Nanobody variants against an L-PSP/chorismate mutase-like protein

The target is a bacterial endoribonuclease L-PSP/chorismate mutase-like domain-containing protein.

Target sequence: MAGHVPIYLGLVGRDLSVREGYDAARAACLSGLAAARVYLGSLDRIRAIAKLAVSLATPADFQEHPKVADGASELLLNLFGADLVPPRIVLGVSSIPLGMPVEVELVFEIEA

Starting nanobody, numbered sequentially along the chain: ELQLVESGGGLVQAGGSLTVSCAASGRTSGIYRMGWSRQAPGKERELVAVINVDGKRTYADTVKGRFTISRDNAKNTLYLQMNSLKPEDTAMYYCAAQLSDDPDDAYWGQGTQVTVSG

The two are predicted to dock like this:
């Protein structure tokens, strides 16, 4: 298959380090932005990012969720600036499909 | 530029064993993670096994206990030992590596076909 899909498998804190989790959250966020660009034709139509939700597959005793979610947040800060960085929700979950460690949801406000 | 070449695929009977290999060349010093995926006709590519940055090995549930991933750093070669093979393991097997300076992407090989009959 064409493309450079990264290879993240398992739980953050058990199988993946916090740094690997950070990198996975960044990659998931990039994928969400790529999908938005395809749908909108250009990211220039994004006025604001209304929501960032980061779900992390973790063991029950994991306690570094914000450090992992920073992979997504720091990407958005770098691309859109501090004024457009959204509030975020960060949750640990027991599993994500296909053994993925991180899933990112973005909600955009667009200019007409 | 990093290049990955898989080999060792073939036809094997159900219950049998096979090892596939992946030779890495080029920018191998920056490799931080390596793994195997597979894709059967008409199905999505799925990750099978990964060696993570700290050397931990993670397996998909569908292969856990039957497959073993290993890496020979001196030869820049990744291996997947597949035991107790089932017809549903039939797929093109792809090697992948991530470089430490580009963690957003992975490099992929062209794949090697494993066919399990019976």
């Amino acid at each position: 298959m064409a493309g450079h899909v990264p290879i993240y498998l398992g739980l953050v804190g058990r199988d993946l380090s916090v740094r690997e989790g950070y990198d996975a959250a960044r990659a998931a966020c990039l994928s969400g932005l790529a999908a938005a660009r395809v749908y909108l034709g250009s990211l220039d139509r994004i006025r604001a990012i209304a929501k960032l939700a980061v779900s992390l597959a973790t063991p029950a005793d994991f306690q570094e969720h914000p450090k992992v979610a920073d992979g997504a947040s720091e990407l958005l800060l770098n691309l859109f600036g501090a004024d457009l960085v959204p509030p975020r929700i960060v949750l640990g979950v027991s599993s994500i499909p296909l053994g993925m460690p991180v899933e990112v949801e973005l909600v955009f406000e667009i200019e007409a | 530029e990093l290049q990955l070449v898989e080999s060792g695929g073939g036809l094997v009977q159900a219950g049998g064993s096979l090892t596939v290999s992946c030779a890495a060349s080029g920018r191998t010093s920056g490799i931080y993670r390596m793994g195997w995926s597979r894709q059967a006709p008409g199905k999505e590519r799925e990750l099978v096994a990964v060696i993570n940055v700290d050397g931990k090995r993670t397996y998909a549930d569908t292969v856990k206990g039957r497959f073993t991933i290993s890496r020979d750093n001196a030869k820049n070669t990744l291996y997947l030992q597949m035991n107790s093979l089932k017809p549903e393991d039939t797929a093109m097997y792809y090697c992948a590596a991530q470089l430490s300076d580009d963690p957003d992407d992975a490099y992929w090989g062209q794949g090697t076909q494993v066919t399990v009959s019976g």

Every structure here is a computational prediction, and every outcome comes from scoring the modelled interface rather than from measurement.

What does R33→K + N52→S, in CDR1 and CDR2, do to the starting design, our first incumbent? The mutant is predicted to bind far worse. Binder R33 lies against target I7 and Y8, hydrogen-bonds to the I7 backbone and forms a salt bridge with target E20, while binder N52 bonds to the backbone of target D15. Lysine keeps the charge but lacks arginine's flat, branched tip, and serine may be too short. No reliable bound arrangement emerges.

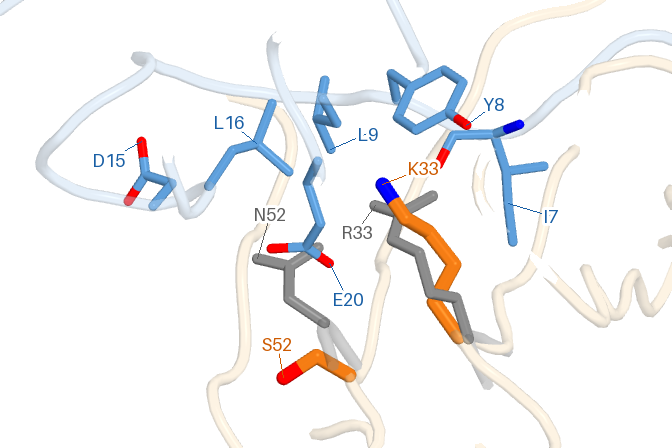
R33→K + N52→S laid onto the earlier pose near target I7, Y8, D15 and E20, with old side chains gray, new ones orange and target residues blue. Only one of the repeated predictions is pictured each time, with dashes for its possible hydrogen bonds; the text follows the consensus of the predictions, so the two can differ.

How does Q98→Y + D104→S + Y107→L fare in CDR3? The modelled interface deteriorates sharply. Binder Q98 touches target P6, I7 and Y8, and binder D104 pairs with R26 on a target helix; binder Y107 has no steady partner. The mutant's placement is uncertain, but serine cannot keep the salt bridge, and tyrosine may crowd the target loop.

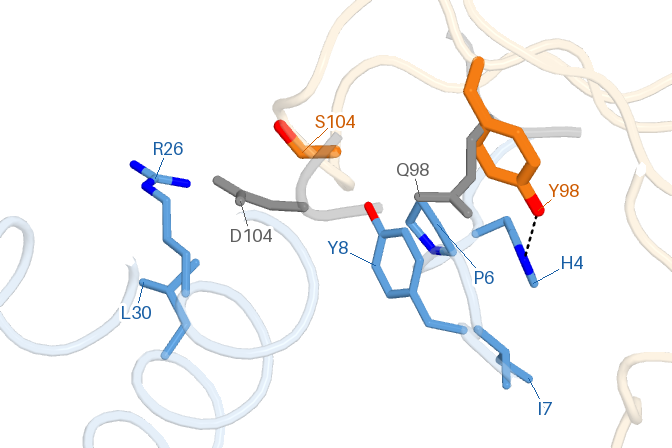
Q98→Y + D104→S beside target P6, I7, Y8, R26 and L30.

What about R33→K + N52→H? This pair is predicted to be very harmful. Histidine offers more bulk than serine at binder position 52, yet the complex again cannot be modelled with confidence. The shared loss of binder R33 is a plausible cause, though it is not tested alone.

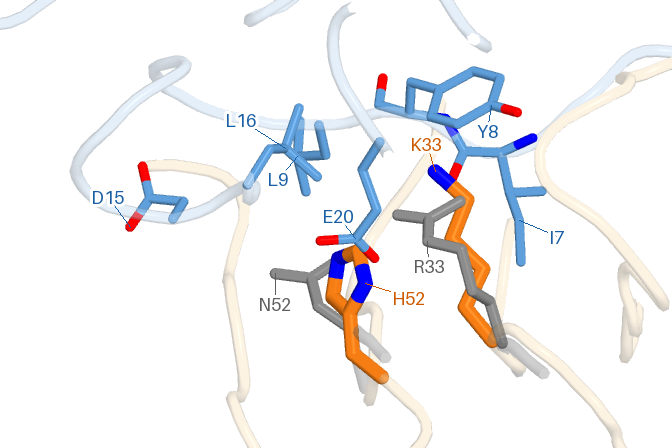
R33→K + N52→H overlaid on the earlier pose, with target I7, Y8, D15 and E20.

What follows from R33→S + N52→Y + Y107→L? By the score, the mutant is far inferior, and it has no dependable pose. Serine supplies neither the charge to pair with target E20 nor the length to cover target I7 and Y8, and the new tyrosine apparently does not compensate.

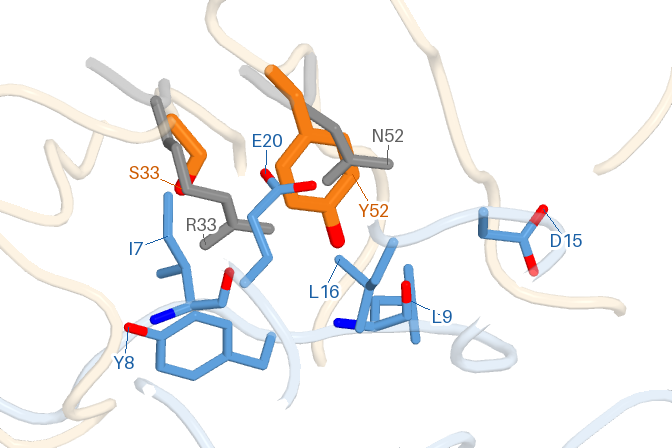
R33→S + N52→Y placed on the earlier pose beside target I7, Y8, D15 and E20.

How does the design respond to A96→M + S100→E in CDR3? The modelled interface improves, making this mutant the incumbent. Methionine only grazes target I7, where alanine sat snugly, and binder position 100 has no steady contact before or after. The binder framework gains contacts, R45 with target V5 and L47 with target P6 and Y8, but losses include the salt bridge from binder R33 to target E20. This mixed exchange does not clearly explain the gain.

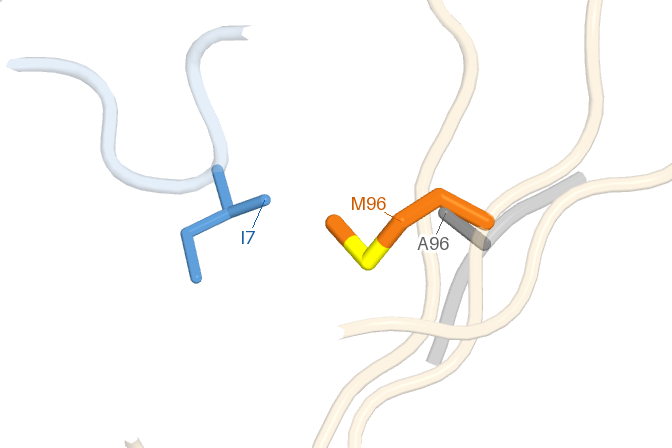
A96→M next to target I7.

What happens with M96→A + Q98→M? The pair is predicted to be beneficial and is carried forward, along with binder E100. The restored alanine rests on target I7 again. At binder position 98, a hydrogen bond to target Y8 gives way to packing across target P6, I7 and Y8, a largely nonpolar patch that plausibly suits flexible methionine. Binder R33 regains its salt bridge but loses its bond to the target backbone. Either substitution could account for the benefit.

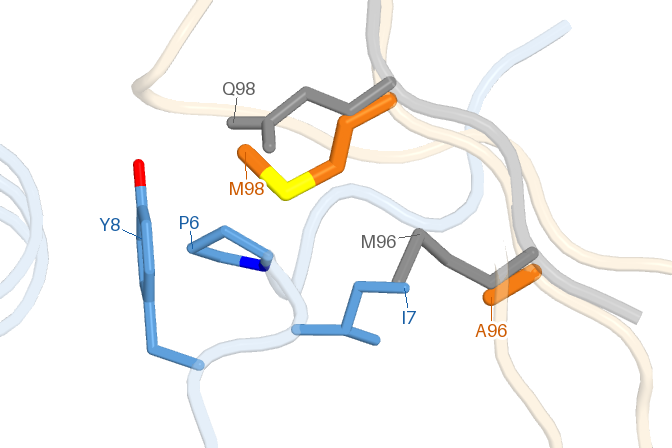
M96→A + Q98→M against target P6, I7 and Y8.

Where does D54→E + K56→R + Y107→A, spanning CDR2 and CDR3, rank? It is superior by the score and becomes the incumbent. Binder R56 stays against target D15 and trades lysine's bonds to the target backbone for a salt bridge with target E20, perhaps through its longer reach. Binder E54 has no steady partner, and binder A107 gives up tyrosine's contact with target A2. Meanwhile, binder Y32 settles against target Y8 and E20 and hydrogen-bonds to target D23. The credit belongs to the three substitutions as a set.

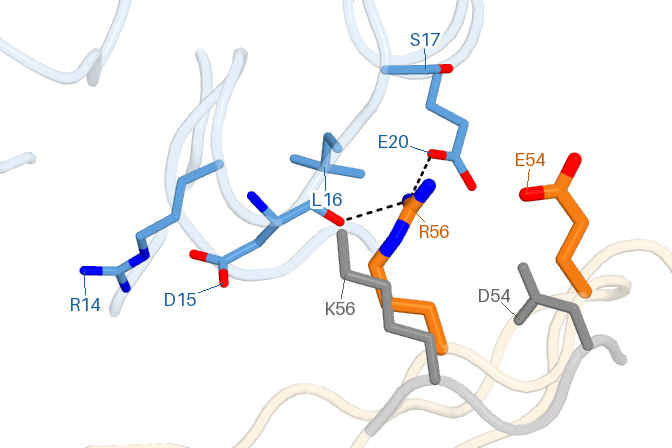
D54→E + K56→R near target R14, D15 and E20.

What is the effect of T58→M + D105→N, in CDR2 and CDR3? Predicted binding is far worse, with no trustworthy placement. Binder T58 fits against target L9 and D15, where a longer side chain may lack room. Binder D105 hydrogen-bonds to target H4, an interaction that removing the charge could weaken.

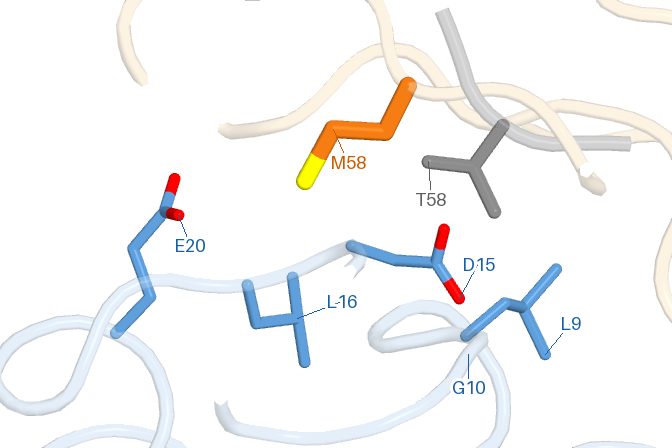
T58→M beside target L9, G10 and D15.

How does Y32→R + P103→F + D105→Y, in CDR1 and CDR3, compare? It is predicted to be strongly deleterious. The mutant replaces the ring resting on target Y8, the proline against target D23 and the aspartate bonded to target H4. Two new aromatic groups might distort CDR3, but the model is too uncertain to show their contacts.

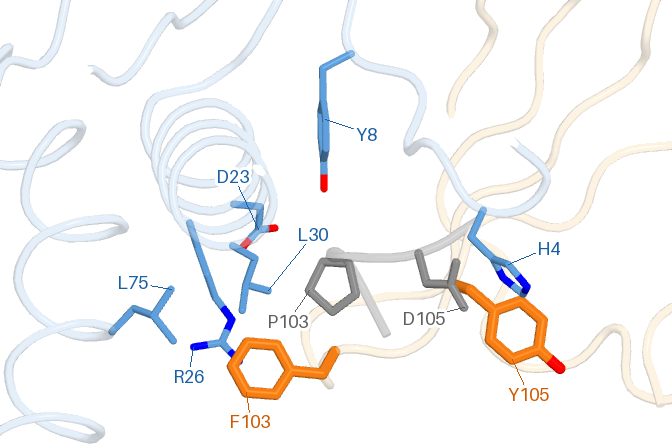
P103→F + D105→Y superimposed on the earlier pose near target H4, Y8, D23 and R26.

And Y32→H + T58→D + D105→G? The modelled interface deteriorates greatly, leaving no settled pose. Histidine may not span target Y8, E20 and D23 as tyrosine does. The new aspartate would put a negative charge beside target D15, and glycine has no side chain to offer target H4.

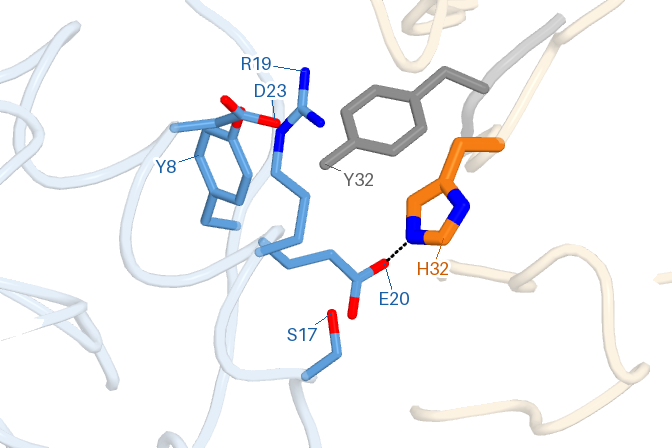
Y32→H among target Y8, R19, E20 and D23.

What does Y32→R + M98→W bring? This mutant is far inferior by the score and cannot be placed reliably. Arginine might seem suited to acidic target E20 and D23, but it sacrifices aromatic packing and may approach target R19. Rigid tryptophan may be too large for methionine's place on target P6, I7 and Y8.

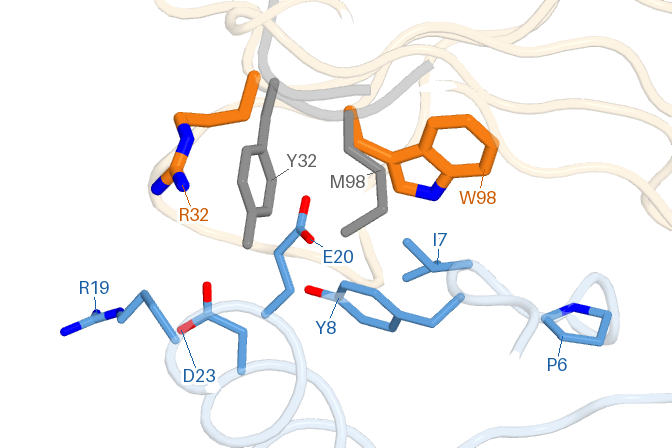
Y32→R + M98→W with target P6, I7, Y8, R19, E20 and D23.

How does R56→N + P103→Y turn out? It is predicted to be very harmful. Binder Y103 keeps proline's backbone hydrogen bond to target Y8 and its contact with target D23. Short, neutral binder N56, however, loses both target D15 and E20. Packing also disappears between binder Y32 and target Y8 and E20, and between binder D104 and target R26, suggesting that the damage spreads beyond the substituted sites.

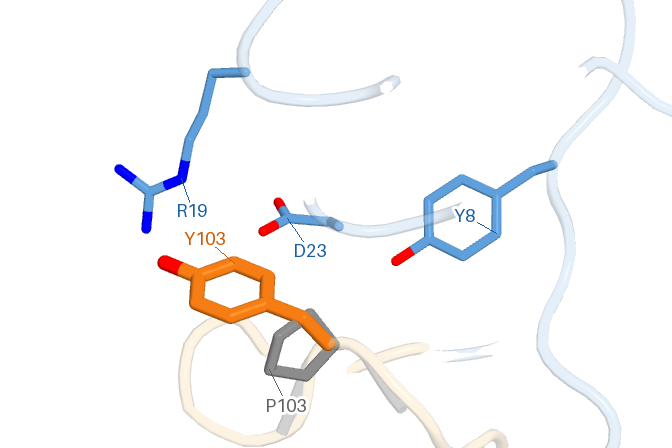
P103→Y near target Y8, R19 and D23.

What comes of Y59→W in CDR2, combined with M98→V + P103→S? The mutant is predicted to bind much worse, and its pose is unresolved. Binder Y59 only brushes target L9, so the CDR3 changes are likelier causes. Valine may be too short to cover target P6, I7 and Y8, and serine could loosen a loop that proline stiffens.

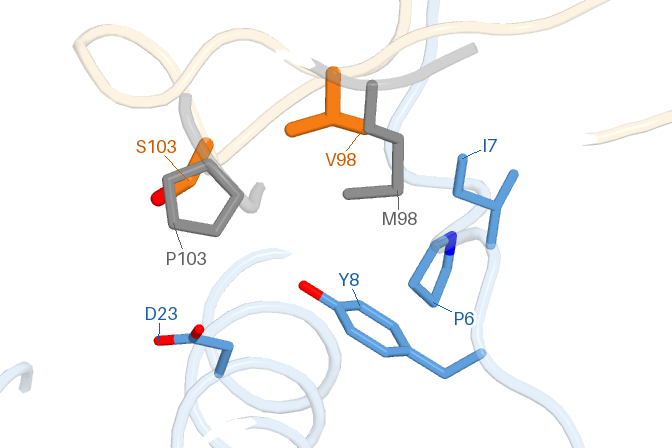
M98→V + P103→S beside target P6, I7, Y8 and D23.

Where does Y32→N + R56→K + M98→Q stand? It is inferior to the incumbent by the score. Binder K56 bonds to the backbone of target R14, and binder Q98 to target Y8 and the I7 backbone. These hydrogen bonds apparently do not repay the loss of arginine's salt bridge, methionine's broader packing and tyrosine's contacts, none of which binder N32 keeps.

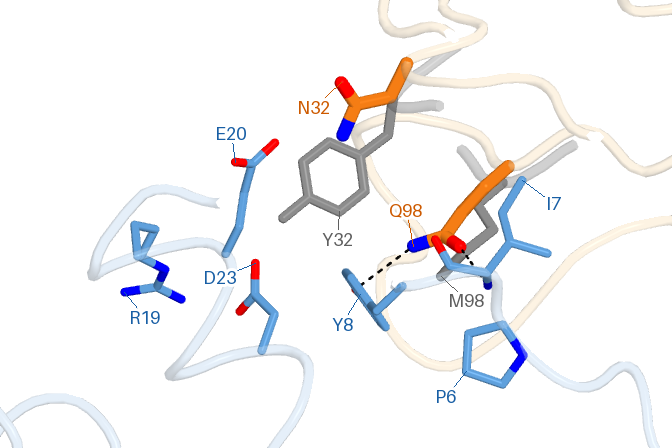
Y32→N + M98→Q with target P6, I7, Y8, E20 and D23.

What do the substitutions Y59→F + D105→N do? Together they are predicted to be deleterious. Binder F59 skims target L9 just as tyrosine does. Binder N105 still touches target H4 but loses the hydrogen bond, and binder Y32 disengages from target Y8, E20 and D23. The setback is smaller than with T58→M + D105→N, which suggests that T58→M carries a cost of its own.

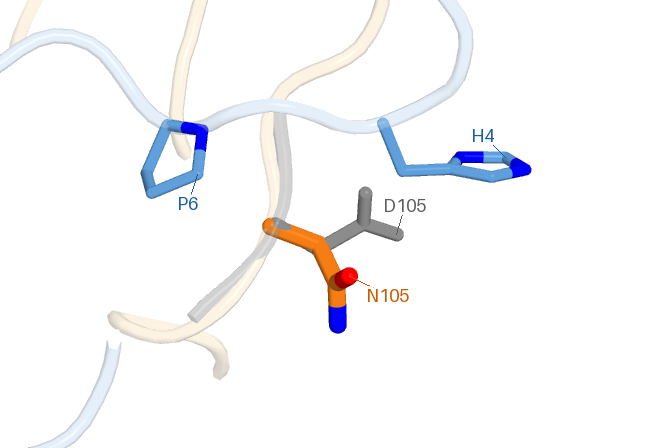
D105→N next to target H4 and P6.

How does Y32→G + G35→D + R56→G, in CDR1 and CDR2, perform? The modelled interface deteriorates severely, and no convincing complex forms. The glycines remove two side chains that engage target E20. Binder G35 lies at the edge of target I7, so aspartate there probably pushes a charge toward a hydrophobic surface.

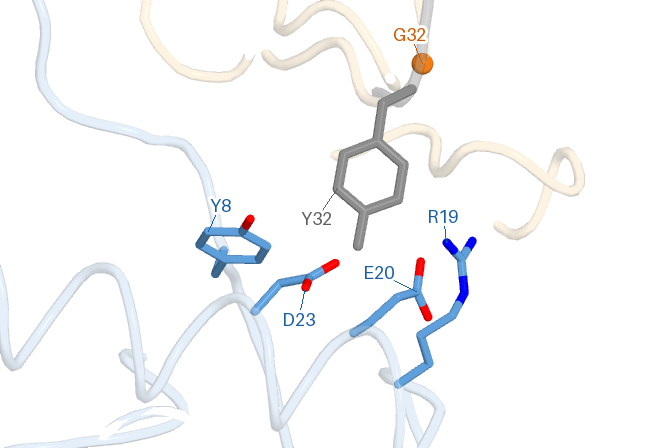
Y32→G laid over the earlier pose near target Y8, E20 and D23.

What is the result of R33→A + Y59→M? Binding is predicted to be far worse, with the nanobody's position left in doubt. Alanine cannot reproduce arginine's hold on target I7, Y8 and E20. Binder N52 is unchanged here and binder Y59 makes little contact, which strengthens the inference that binder R33 matters.

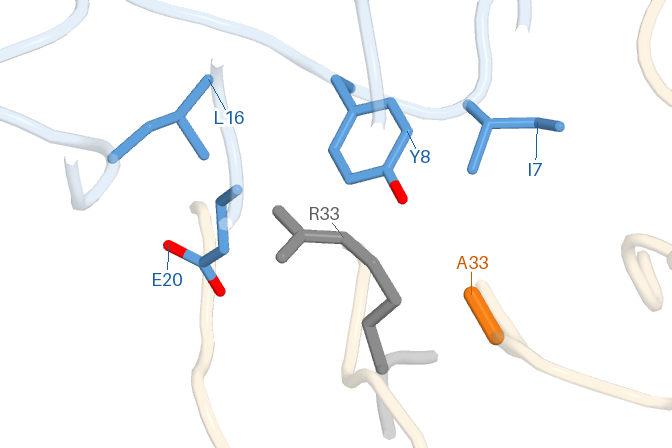
R33→A set on the earlier pose beside target I7, Y8 and E20.

How does Y32→W + G35→E + P103→I rank? It is far inferior by the score and yields no reliable pose. An acid again lands near target I7, tryptophan may not preserve tyrosine's bond to target D23, and isoleucine removes proline's backbone constraint. Their separate effects cannot be told apart.

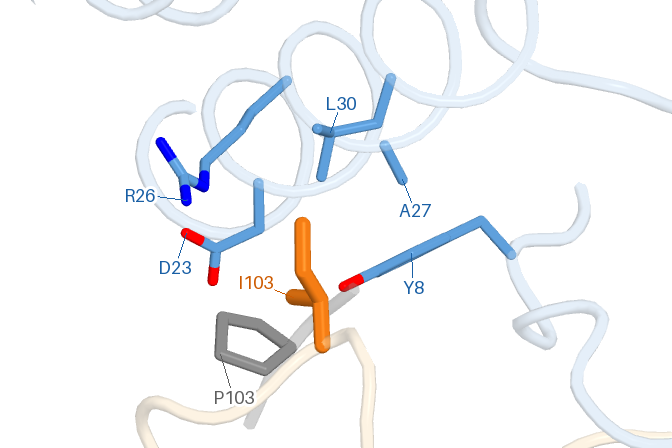
P103→I overlaid on the earlier pose with target Y8, D23, R26 and L30.

The best design overall is the incumbent carrying D54→E + K56→R + Q98→M + S100→E + Y107→A. It is predicted to bind far better than the starting nanobody, and its interface is modelled with confidence.

Final sequence: ELQLVESGGGLVQAGGSLTVSCAASGRTSGIYRMGWSRQAPGKERELVAVINVEGRRTYADTVKGRFTISRDNAKNTLYLQMNSLKPEDTAMYYCAAMLEDDPDDAAWGQGTQVTVSG

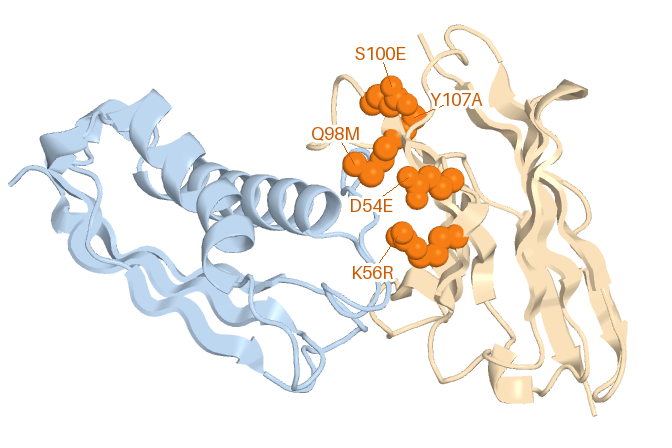
The whole final complex, with the target pale blue, the binder pale orange and side chains that differ from the start as orange spheres.

The predictions favor a binder that covers the target loop from H4 to L9 with well-fitted, mostly nonpolar side chains. Binder L47, V50, A96, M98 and W108 gather around target I7, with flexible M98 also reaching target P6 and Y8. Hydrogen bonds secure the same loop: binder D105 and the A106 backbone to target H4, binder W108 to the target V5 backbone, and the binder P103 backbone to target Y8.

Along the target helix, they favor complementary charges and polar groups. Binder R33 and R56 form salt bridges with target E20, which also accepts a hydrogen bond from binder N52. Aromatic binder Y32 bonds to target D23, and acidic binder D104 pairs with target R26. Binder E54, E100 and A107 are retained without steady contacts, so their value is unclear.

The predictions disfavor replacing binder Y32, R33, R56, P103 or D105, adding an acid at binder position 35, exchanging compact T58 for a longer or acidic residue, and putting an aromatic ring or valine at position 98. Because every mutant combines substitutions, these preferences for individual positions remain inferences.